The target is a tetratricopeptide repeat protein from the Burkholderia cepacia complex.

Target sequence: MIVGSCACQKSLDYFDKALKLNPDQPFVYFNRARAYETLGDINASIADLERCLTYDPDDALSAKIKERVAQLRARL

Starting nanobody, numbered sequentially along the chain: EVQLQESGGGLVQAGGSLRLSCAASGRTSFIYAIGWFRQAPGKEREFVAEINLLEGSTYYADSVKGRFTISRDNAKNTVYLQMNSLKPEDTAVYYCAAKLIKDEDYAYWGQGTQVTVSS

This is the structural model for those sequences.
């Protein structure tokens, strides 16, 4: 019943600890956004994806992230 | 985008060793993990090893445990596969691959490097 949510919450704790040690890790924000989405925290997911855009991803990755943000905003 | 280039393949006798390198370039700061796969002629591609780039956890296929070691050099964006005690059944094209999301498939693939182990 809660196994997926528990595993997702443990991932969030791990990502948070990593970002406290070094906040300039785009792959951590990218993965944390997925975890927030799985847990249903849509606003937190969007915030992490928008943070990824500040790290100048290439054109293809930027377009993918922006599309995902738009999809998530539609769920609010 | 991410580009991956393998190197270090070649011909080696059984019992010997090789070290493969996977050099990542482009937007490498988005990479969560790098792994190695191999494909022998007439067979499906199989997982060999993975290292995640957050805490450095490693994972190995049962067939290579104790013989292969995956490692990284973050300063150079390079991941290595040290292959010891090689057997003829290790003969394959070895590919490195990168994933951006922990629970997704590998998104970027190298061109492959041939490893041939003679008896």
């Amino acid at each position: 019943m809660i196994v997926g949510s528990c595993a997702c919450q443990k991932s969030l704790d791990y990502f948070d600890k990593a970002l406290k040690l070094n906040p300039d890790q785009p792959f951590v924000y990218f993965n944390r956004a997925r975890a927030y989405e799985t847990l249903g925290d849509i606003n937190a997911s969007i915030a992490d994806l928008e943070r990824c855009l500040t790290y100048d991803p290439d054109d293809a990755l930027s377009a993918k992230i922006k599309e995902r943000v738009a999809q998530l905003r539609a769920r609010l | 985008e991410v580009q991956l280039q393998e190197s270090g393949g070649g011909l080696v006798q059984a019992g010997g060793s090789l070290r493969l390198s996977c050099a990542a370039s482009g937007r490498t700061s988005f990479i969560y993990a790098i792994g190695w796969f191999r494909q022998a002629p007439g067979k499906e591609r199989e997982f060999v090893a993975e290292i995640n780039l957050l805490e450095g956890s490693t994972y190995y296929a049962d067939s290579v445990k104790g013989r292969f070691t995956i490692s990284r050099d973050n300063a150079k964006n390079t991941v290595y596969l040290q292959m010891n005690s090689l057997k003829p059944e290790d003969t394959a094209v070895y590919y490195c691959a990168a994933k951006l999301i922990k629970d997704e498939d590998y998104a970027y693939w190298g061109q492959g490097t041939q490893v041939t182990v003679s008896s």

Every structure and every effect on binding described here comes from computation, with nothing measured in an experiment.

## Trial 1: positions 55 and 101

Would mutating glutamate 55 to leucine and isoleucine 101 to leucine change how the nanobody binds? Yes, it is predicted to bind more strongly, and it becomes the parent, the design that receives further mutations.

Glu55 only grazes target Tyr14, whereas Leu55 lies against the ring, a suitable partner for a nonpolar side chain. Leu101 keeps isoleucine's contacts with target Phe30, Asn31 and Arg34, while binder Asp103 gains a salt bridge to that arginine. Either mutation could be responsible.

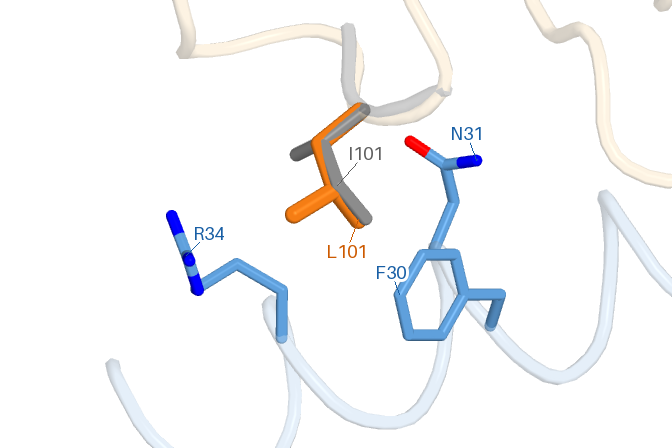
Isoleucine 101 to leucine beside target Phe30, Asn31 and Arg34, with the old side chain gray, the new one orange and target residues blue. Dashes in these pictures mark polar contacts in a single prediction; a bond that most other predictions lack is treated as absent in the text.

## Trial 2: positions 32 and 104

If we change tyrosine 32 to histidine and glutamate 104 to aspartate, does the binder hold on differently? Yes, its predicted hold is far weaker, and the parent stays.

In the parent, Tyr32 rests against target Phe27 and Asn31, and Glu104 forms a salt bridge with target Arg34. Smaller replacements might reach these poorly, but the variant cannot be placed reliably enough to tell.

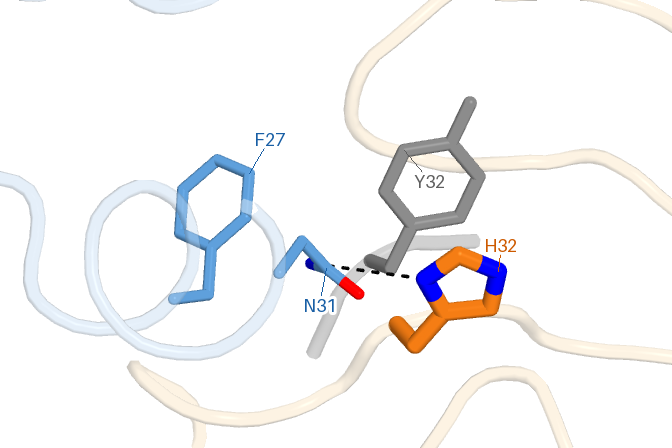
Tyrosine 32 to histidine beside target Phe27 and Asn31.

## Trial 3: positions 101 and 104

Would leucine 101 to isoleucine, with glutamate 104 to aspartate, tighten or loosen the grip? Loosen it greatly, by prediction, so neither is kept.

No dependable binding geometry emerges. Ile101 already fits against target Phe30, Asn31 and Arg34 in the starting design, which casts suspicion on the shorter acid at 104 without proving it responsible.

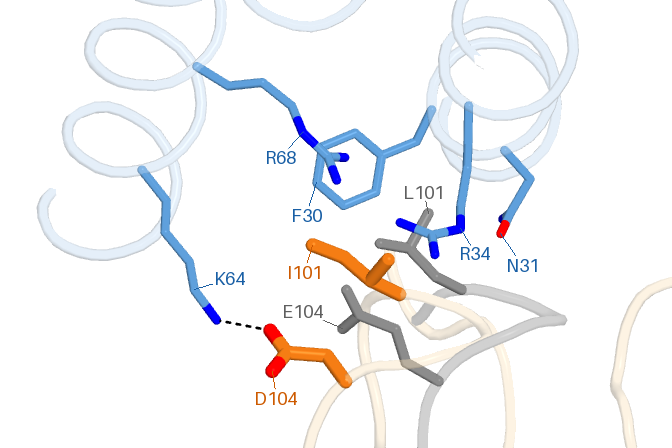
Leucine 101 to isoleucine and glutamate 104 to aspartate near target Phe30, Asn31 and Arg34.

## Trial 4: positions 27 and 31

Would arginine 27 to lysine and isoleucine 31 to tyrosine leave binding any different from the parent's? Yes, it is computed to be far weaker, and both are dropped.

Lys27 preserves the hydrogen bond to the backbone of target Asp56 and the contact with Pro57, but no longer meets Asp58. Tyr31, like isoleucine, merely brushes target Phe27. Binder Asp103 also loses its close packing with target Arg34. These modest losses may not explain so large a decline.

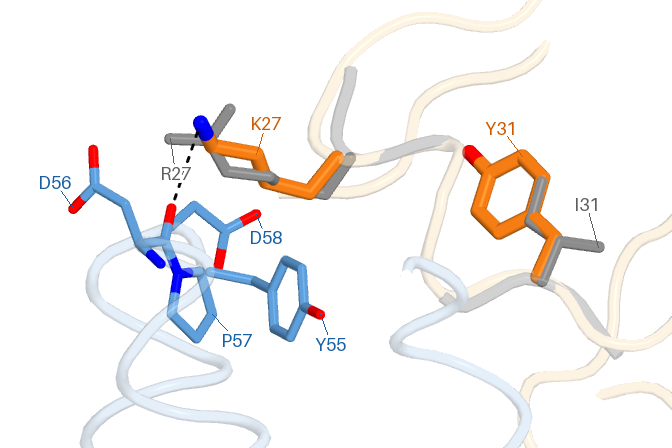
Arginine 27 to lysine and isoleucine 31 to tyrosine, with target Tyr55, Asp56, Pro57 and Asp58.

## Trial 5: positions 100 and 104

If we mutate leucine 100 to valine and glutamate 104 to aspartate, does the hold change? Yes, the modelled hold weakens sharply, so the parent remains.

Val100 retains contact with target Phe30 and its backbone hydrogen bond to target Asn31, but falls short of target Leu61. Asp104 forms salt bridges with target Arg34 and Lys64, yet neither it nor binder Asp103 still nestles against Arg34. Added charge pairing apparently cannot replace the lost packing.

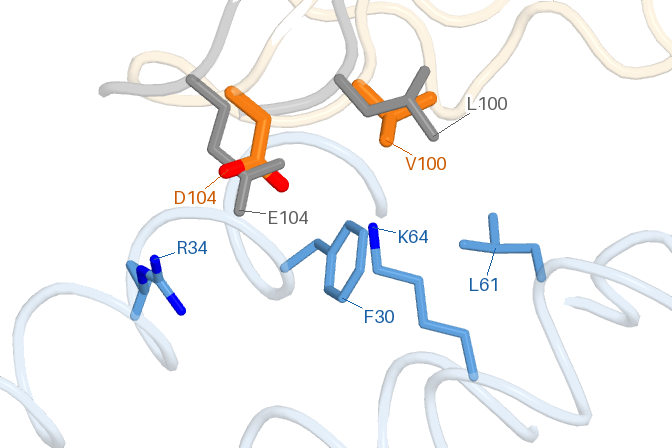
Leucine 100 to valine and glutamate 104 to aspartate beside target Phe30, Arg34, Leu61 and Lys64.

## Trial 6: positions 31 and 54

Would isoleucine 31 to glutamine and leucine 54 to isoleucine tighten or loosen the grip? They are expected to loosen it considerably and are discarded.

The parent's Ile31 hardly meets target Phe27, while Leu54 sits against target Phe15 and Phe27. Branching nearer the backbone at 54 may suit those rings poorly, though the variant's placement is uncertain and Gln31 could also contribute.

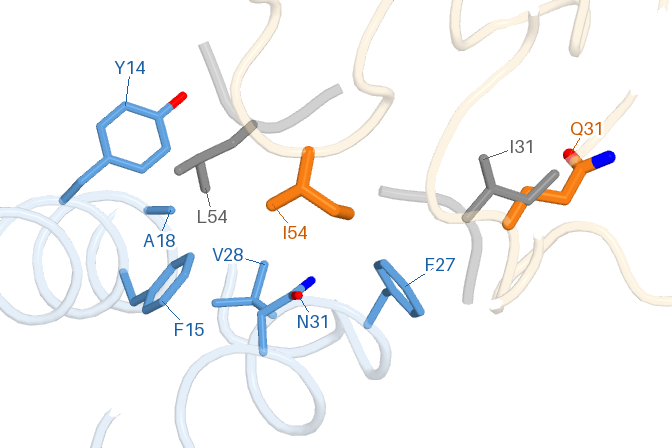
Leucine 54 to isoleucine and isoleucine 31 to glutamine near target Tyr14, Phe15 and Phe27.

## Trial 7: positions 32 and 100

Would the nanobody bind differently after mutating tyrosine 32 to glycine and leucine 100 to arginine? Yes, much more weakly in the prediction, leaving the parent in place.

Glycine removes the ring that meets target Phe27 and Asn31, and arginine brings a charge to where leucine covers nonpolar target Phe30 and Leu61. Both are plausible costs, but there is no trustworthy model of the complex to confirm either.

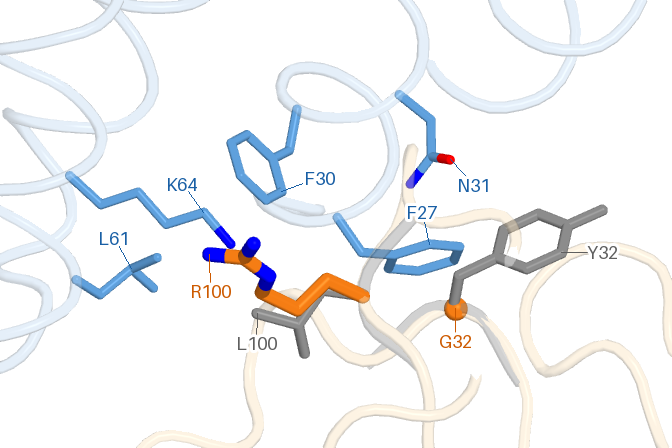
Leucine 100 to arginine and tyrosine 32 to glycine, overlaid on the parent's pose near target Phe27, Phe30, Asn31 and Leu61.

## Trial 8: position 29

If we change serine 29 to arginine, does the binder hold the target differently? Yes, it is predicted to hold on better, and this variant becomes the parent.

Arg29 keeps serine's contact with target Pro26 and the backbone-to-backbone hydrogen bond with target Phe27. Its long, positive side chain also reaches Asp24 in a target loop, adding a salt bridge and a hydrogen bond to that residue's backbone. These additions probably explain the gain.

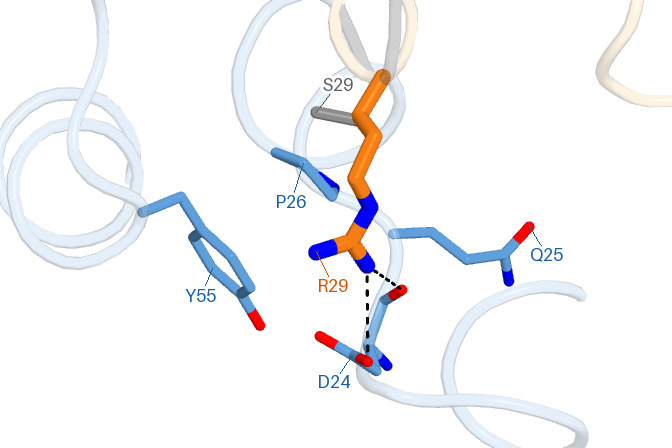
Serine 29 to arginine beside target Asp24, Gln25, Pro26 and Tyr55.

## Trial 9: position 108

Would tyrosine 108 to histidine tighten or loosen the grip? The computed grip is far looser, so tyrosine stays.

Binder Tyr108 has no consistent contact with the target, and the variant has no reliable placement, so contacts do not explain this result. The tyrosine may help support the binder's CDR3 loop.

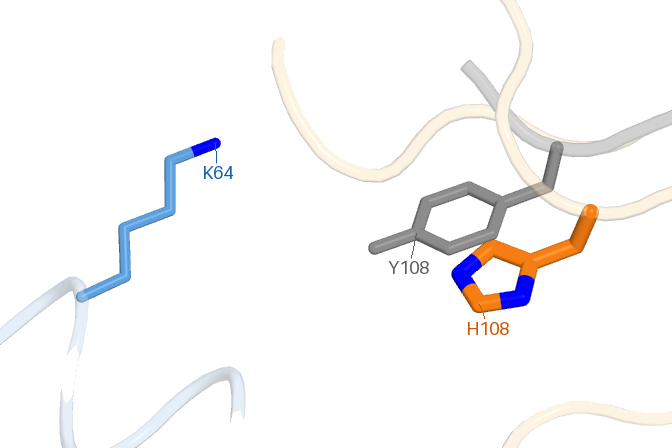
Tyrosine 108 to histidine, with target Lys64.

## Trial 10: positions 32 and 102

Would tyrosine 32 to leucine and lysine 102 to phenylalanine alter binding? Yes, predicted binding is much weaker, and neither is carried forward.

The parent's Lys102 hydrogen-bonds to target Ser11 and, through its backbone, to target Asn31. A phenylalanine side chain cannot offer such a bond, and Leu32 may fit target Phe27 and Asn31 differently from tyrosine. With the bound arrangement unresolved, the cause remains open.

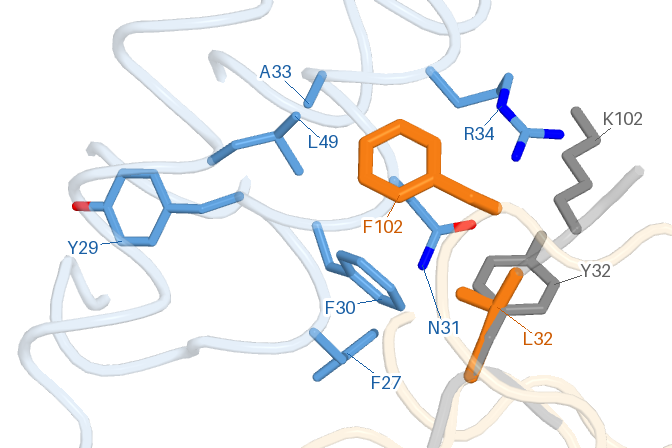
Lysine 102 to phenylalanine and tyrosine 32 to leucine, overlaid on the parent's pose near target Phe27, Phe30, Asn31 and Arg34.

## Trial 11: positions 27 and 32

If we mutate arginine 27 to isoleucine and tyrosine 32 to methionine, does the hold change? Yes, the modelled hold improves, and both mutations enter the parent.

Ile27 gives up the hydrogen bond to the backbone of target Asp56, but stays against target Pro57 and Asp58 and adds nonpolar Leu61. Met32 keeps tyrosine's contacts with target Phe27 and Asn31, so a ring is not essential there. The added hydrophobic contact may drive the gain, although neither mutation is tested alone.

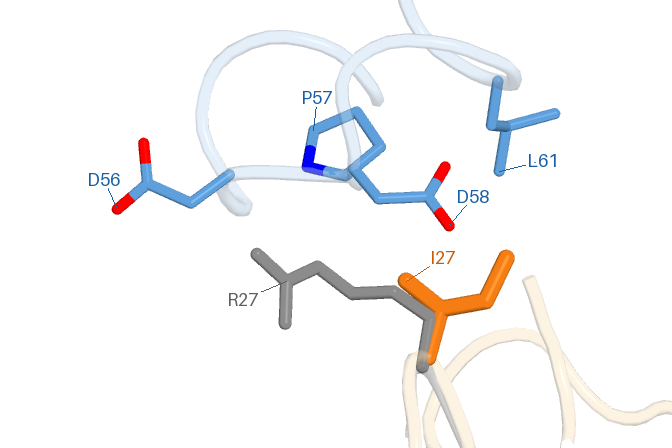
Arginine 27 to isoleucine beside target Asp56, Pro57, Asp58 and Leu61.

## Trial 12: positions 27 and 29

Would isoleucine 27 to asparagine and arginine 29 to phenylalanine tighten or loosen the grip? Loosen it severely, according to the prediction, so the parent stands.

Asn27 puts a polar amide where isoleucine meets target Pro57 and Leu61, and Phe29 cannot form arginine's salt bridge with target Asp24. Both costs are inferred from the parent, since the variant's position on the target is uncertain.

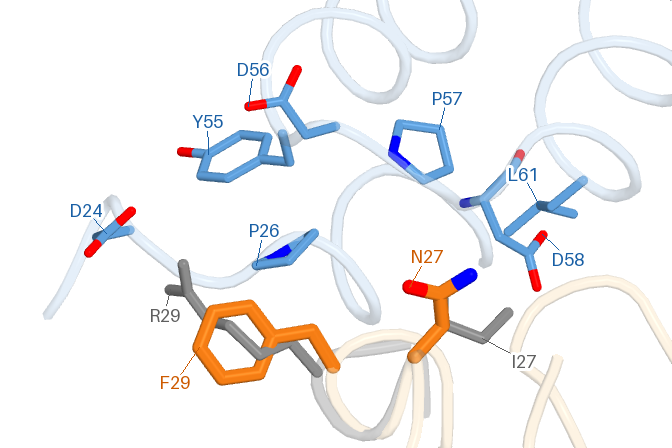
Arginine 29 to phenylalanine and isoleucine 27 to asparagine, overlaid on the parent's pose near target Asp24, Pro26, Pro57 and Leu61.

## Trial 13: position 30

Would phenylalanine 30 to leucine make the nanobody bind differently? Yes, it is computed to bind far more weakly, and phenylalanine is retained.

Binder Phe30 sits among target Pro26, Phe30, Cys52, Tyr55, Pro57 and Leu61. The leucine variant yields no convincing complex, suggesting that this largely hydrophobic pocket needs more than a smaller, branched side chain can supply.

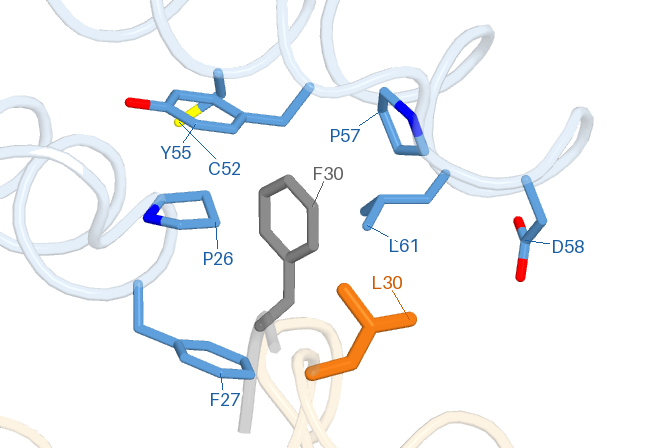
Phenylalanine 30 to leucine among target Pro26, Cys52, Tyr55, Pro57 and Leu61.

## Trial 14: positions 55 and 100

If we change leucine 55 to tyrosine and leucine 100 to histidine, does the binder hold on differently? Yes, it loses much of its predicted hold, so both leucines stay.

In the parent, Leu55 leans on target Tyr14, and Leu100 on target Phe30 and Leu61. More polar, rigid rings may fit these surfaces badly, but the variant cannot be positioned with confidence and the two effects cannot be separated.

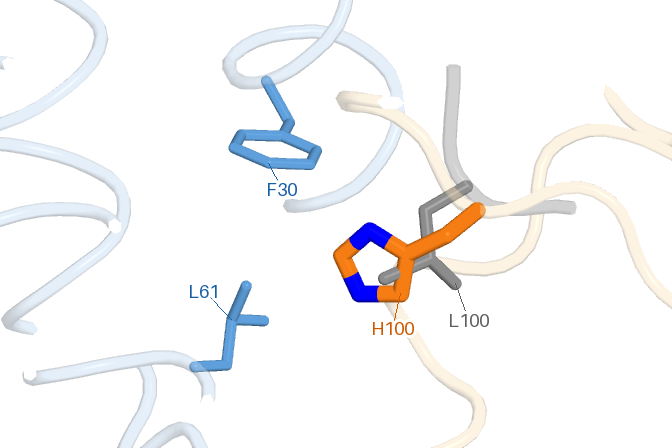
Leucine 100 to histidine, overlaid on the parent's pose beside target Phe30 and Leu61.

## Trial 15: positions 54 and 102

Would leucine 54 to phenylalanine and lysine 102 to methionine tighten or loosen the grip? The expected grip is much looser, and the parent is kept.

Phe54 adds target Tyr14 and Val28 to leucine's partners, but the binder shifts. Met102 lies against target Phe30, Lys64, Ile65 and Arg68, without lysine's hydrogen bonds to target Ser11 and Asn31. Binder Arg29 loses its hydrogen bonds to target Asp24 and Phe27, and binder Ile27 leaves target Leu61. The new packing seemingly fails to repay these losses.

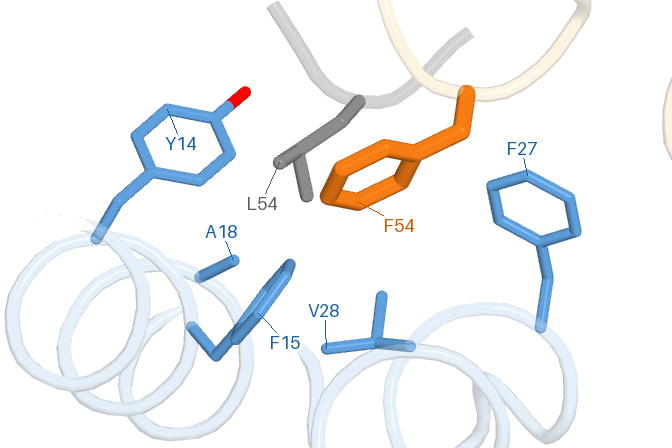
Leucine 54 to phenylalanine beside target Tyr14, Phe15, Phe27 and Val28.

## Trial 16: position 27

Would isoleucine 27 to methionine leave binding any different? Yes, predicted binding is weaker, so isoleucine stays.

Met27 meets the same target residues, Pro57, Asp58 and Leu61. Elsewhere, binder Phe30 loses contact with target Phe30, and binder Leu53 with target Phe27. The longer, more flexible side chain may subtly alter how the loops sit.

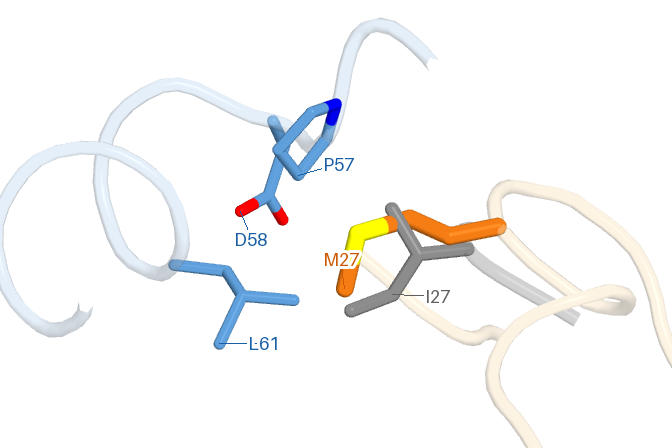
Isoleucine 27 to methionine beside target Pro57, Asp58 and Leu61.

## Which design comes out best?

The design from trial 11 does, with a confidently modelled interface and predicted binding far stronger than at the start. It carries arginine 27 to isoleucine, serine 29 to arginine, tyrosine 32 to methionine, glutamate 55 to leucine and isoleucine 101 to leucine.

Final sequence: EVQLQESGGGLVQAGGSLRLSCAASGITRFIMAIGWFRQAPGKEREFVAEINLLLGSTYYADSVKGRFTISRDNAKNTVYLQMNSLKPEDTAVYYCAAKLLKDEDYAYWGQGTQVTVSS

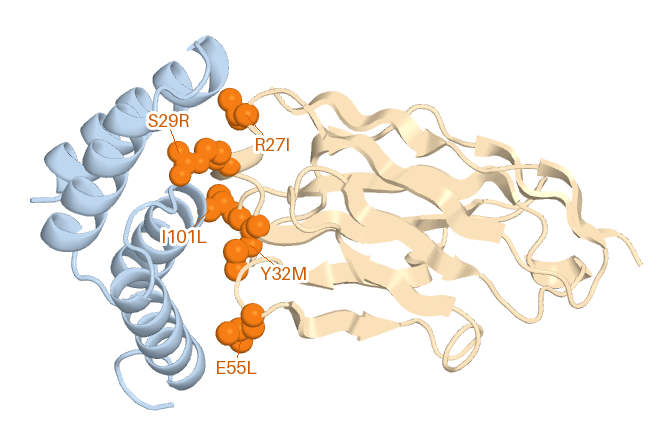
The final complex, with the target pale blue, the binder pale orange and side chains that differ from the start as orange spheres.

## What does this target want from a binder?

The predictions favor closely fitted hydrophobic side chains supported by specific polar contacts. In CDR1, single mutations give the clearest evidence: aromatic Phe30 for the pocket around target Cys52 and Tyr55, positive Arg29 for target Asp24, and branched Ile27 for target Pro57 and Leu61. Binder Met32 and the CDR2 leucines at 53, 54 and 55 cover the aromatic surface of target Tyr14, Phe15 and Phe27.

In CDR3, the favored design places leucines at 100 and 101 against target Phe30, makes backbone hydrogen bonds from 100 and 102 to target Asn31, and bonds Lys102 to target Ser11. Binder Asp103 and Glu104 supply negative charge for target Arg34.

The predictions argue against shrinking binder Phe30 or assuming that Tyr108 is free to change because it lacks steady contacts. Less certainly, since these mutations come in pairs, they disfavor shorter or polar residues at 100, nonpolar ones at 102, aspartate at 104 and reshaping Leu54. Extra contacts appear to be of little use when they come at the expense of the existing hydrogen bonds and packing.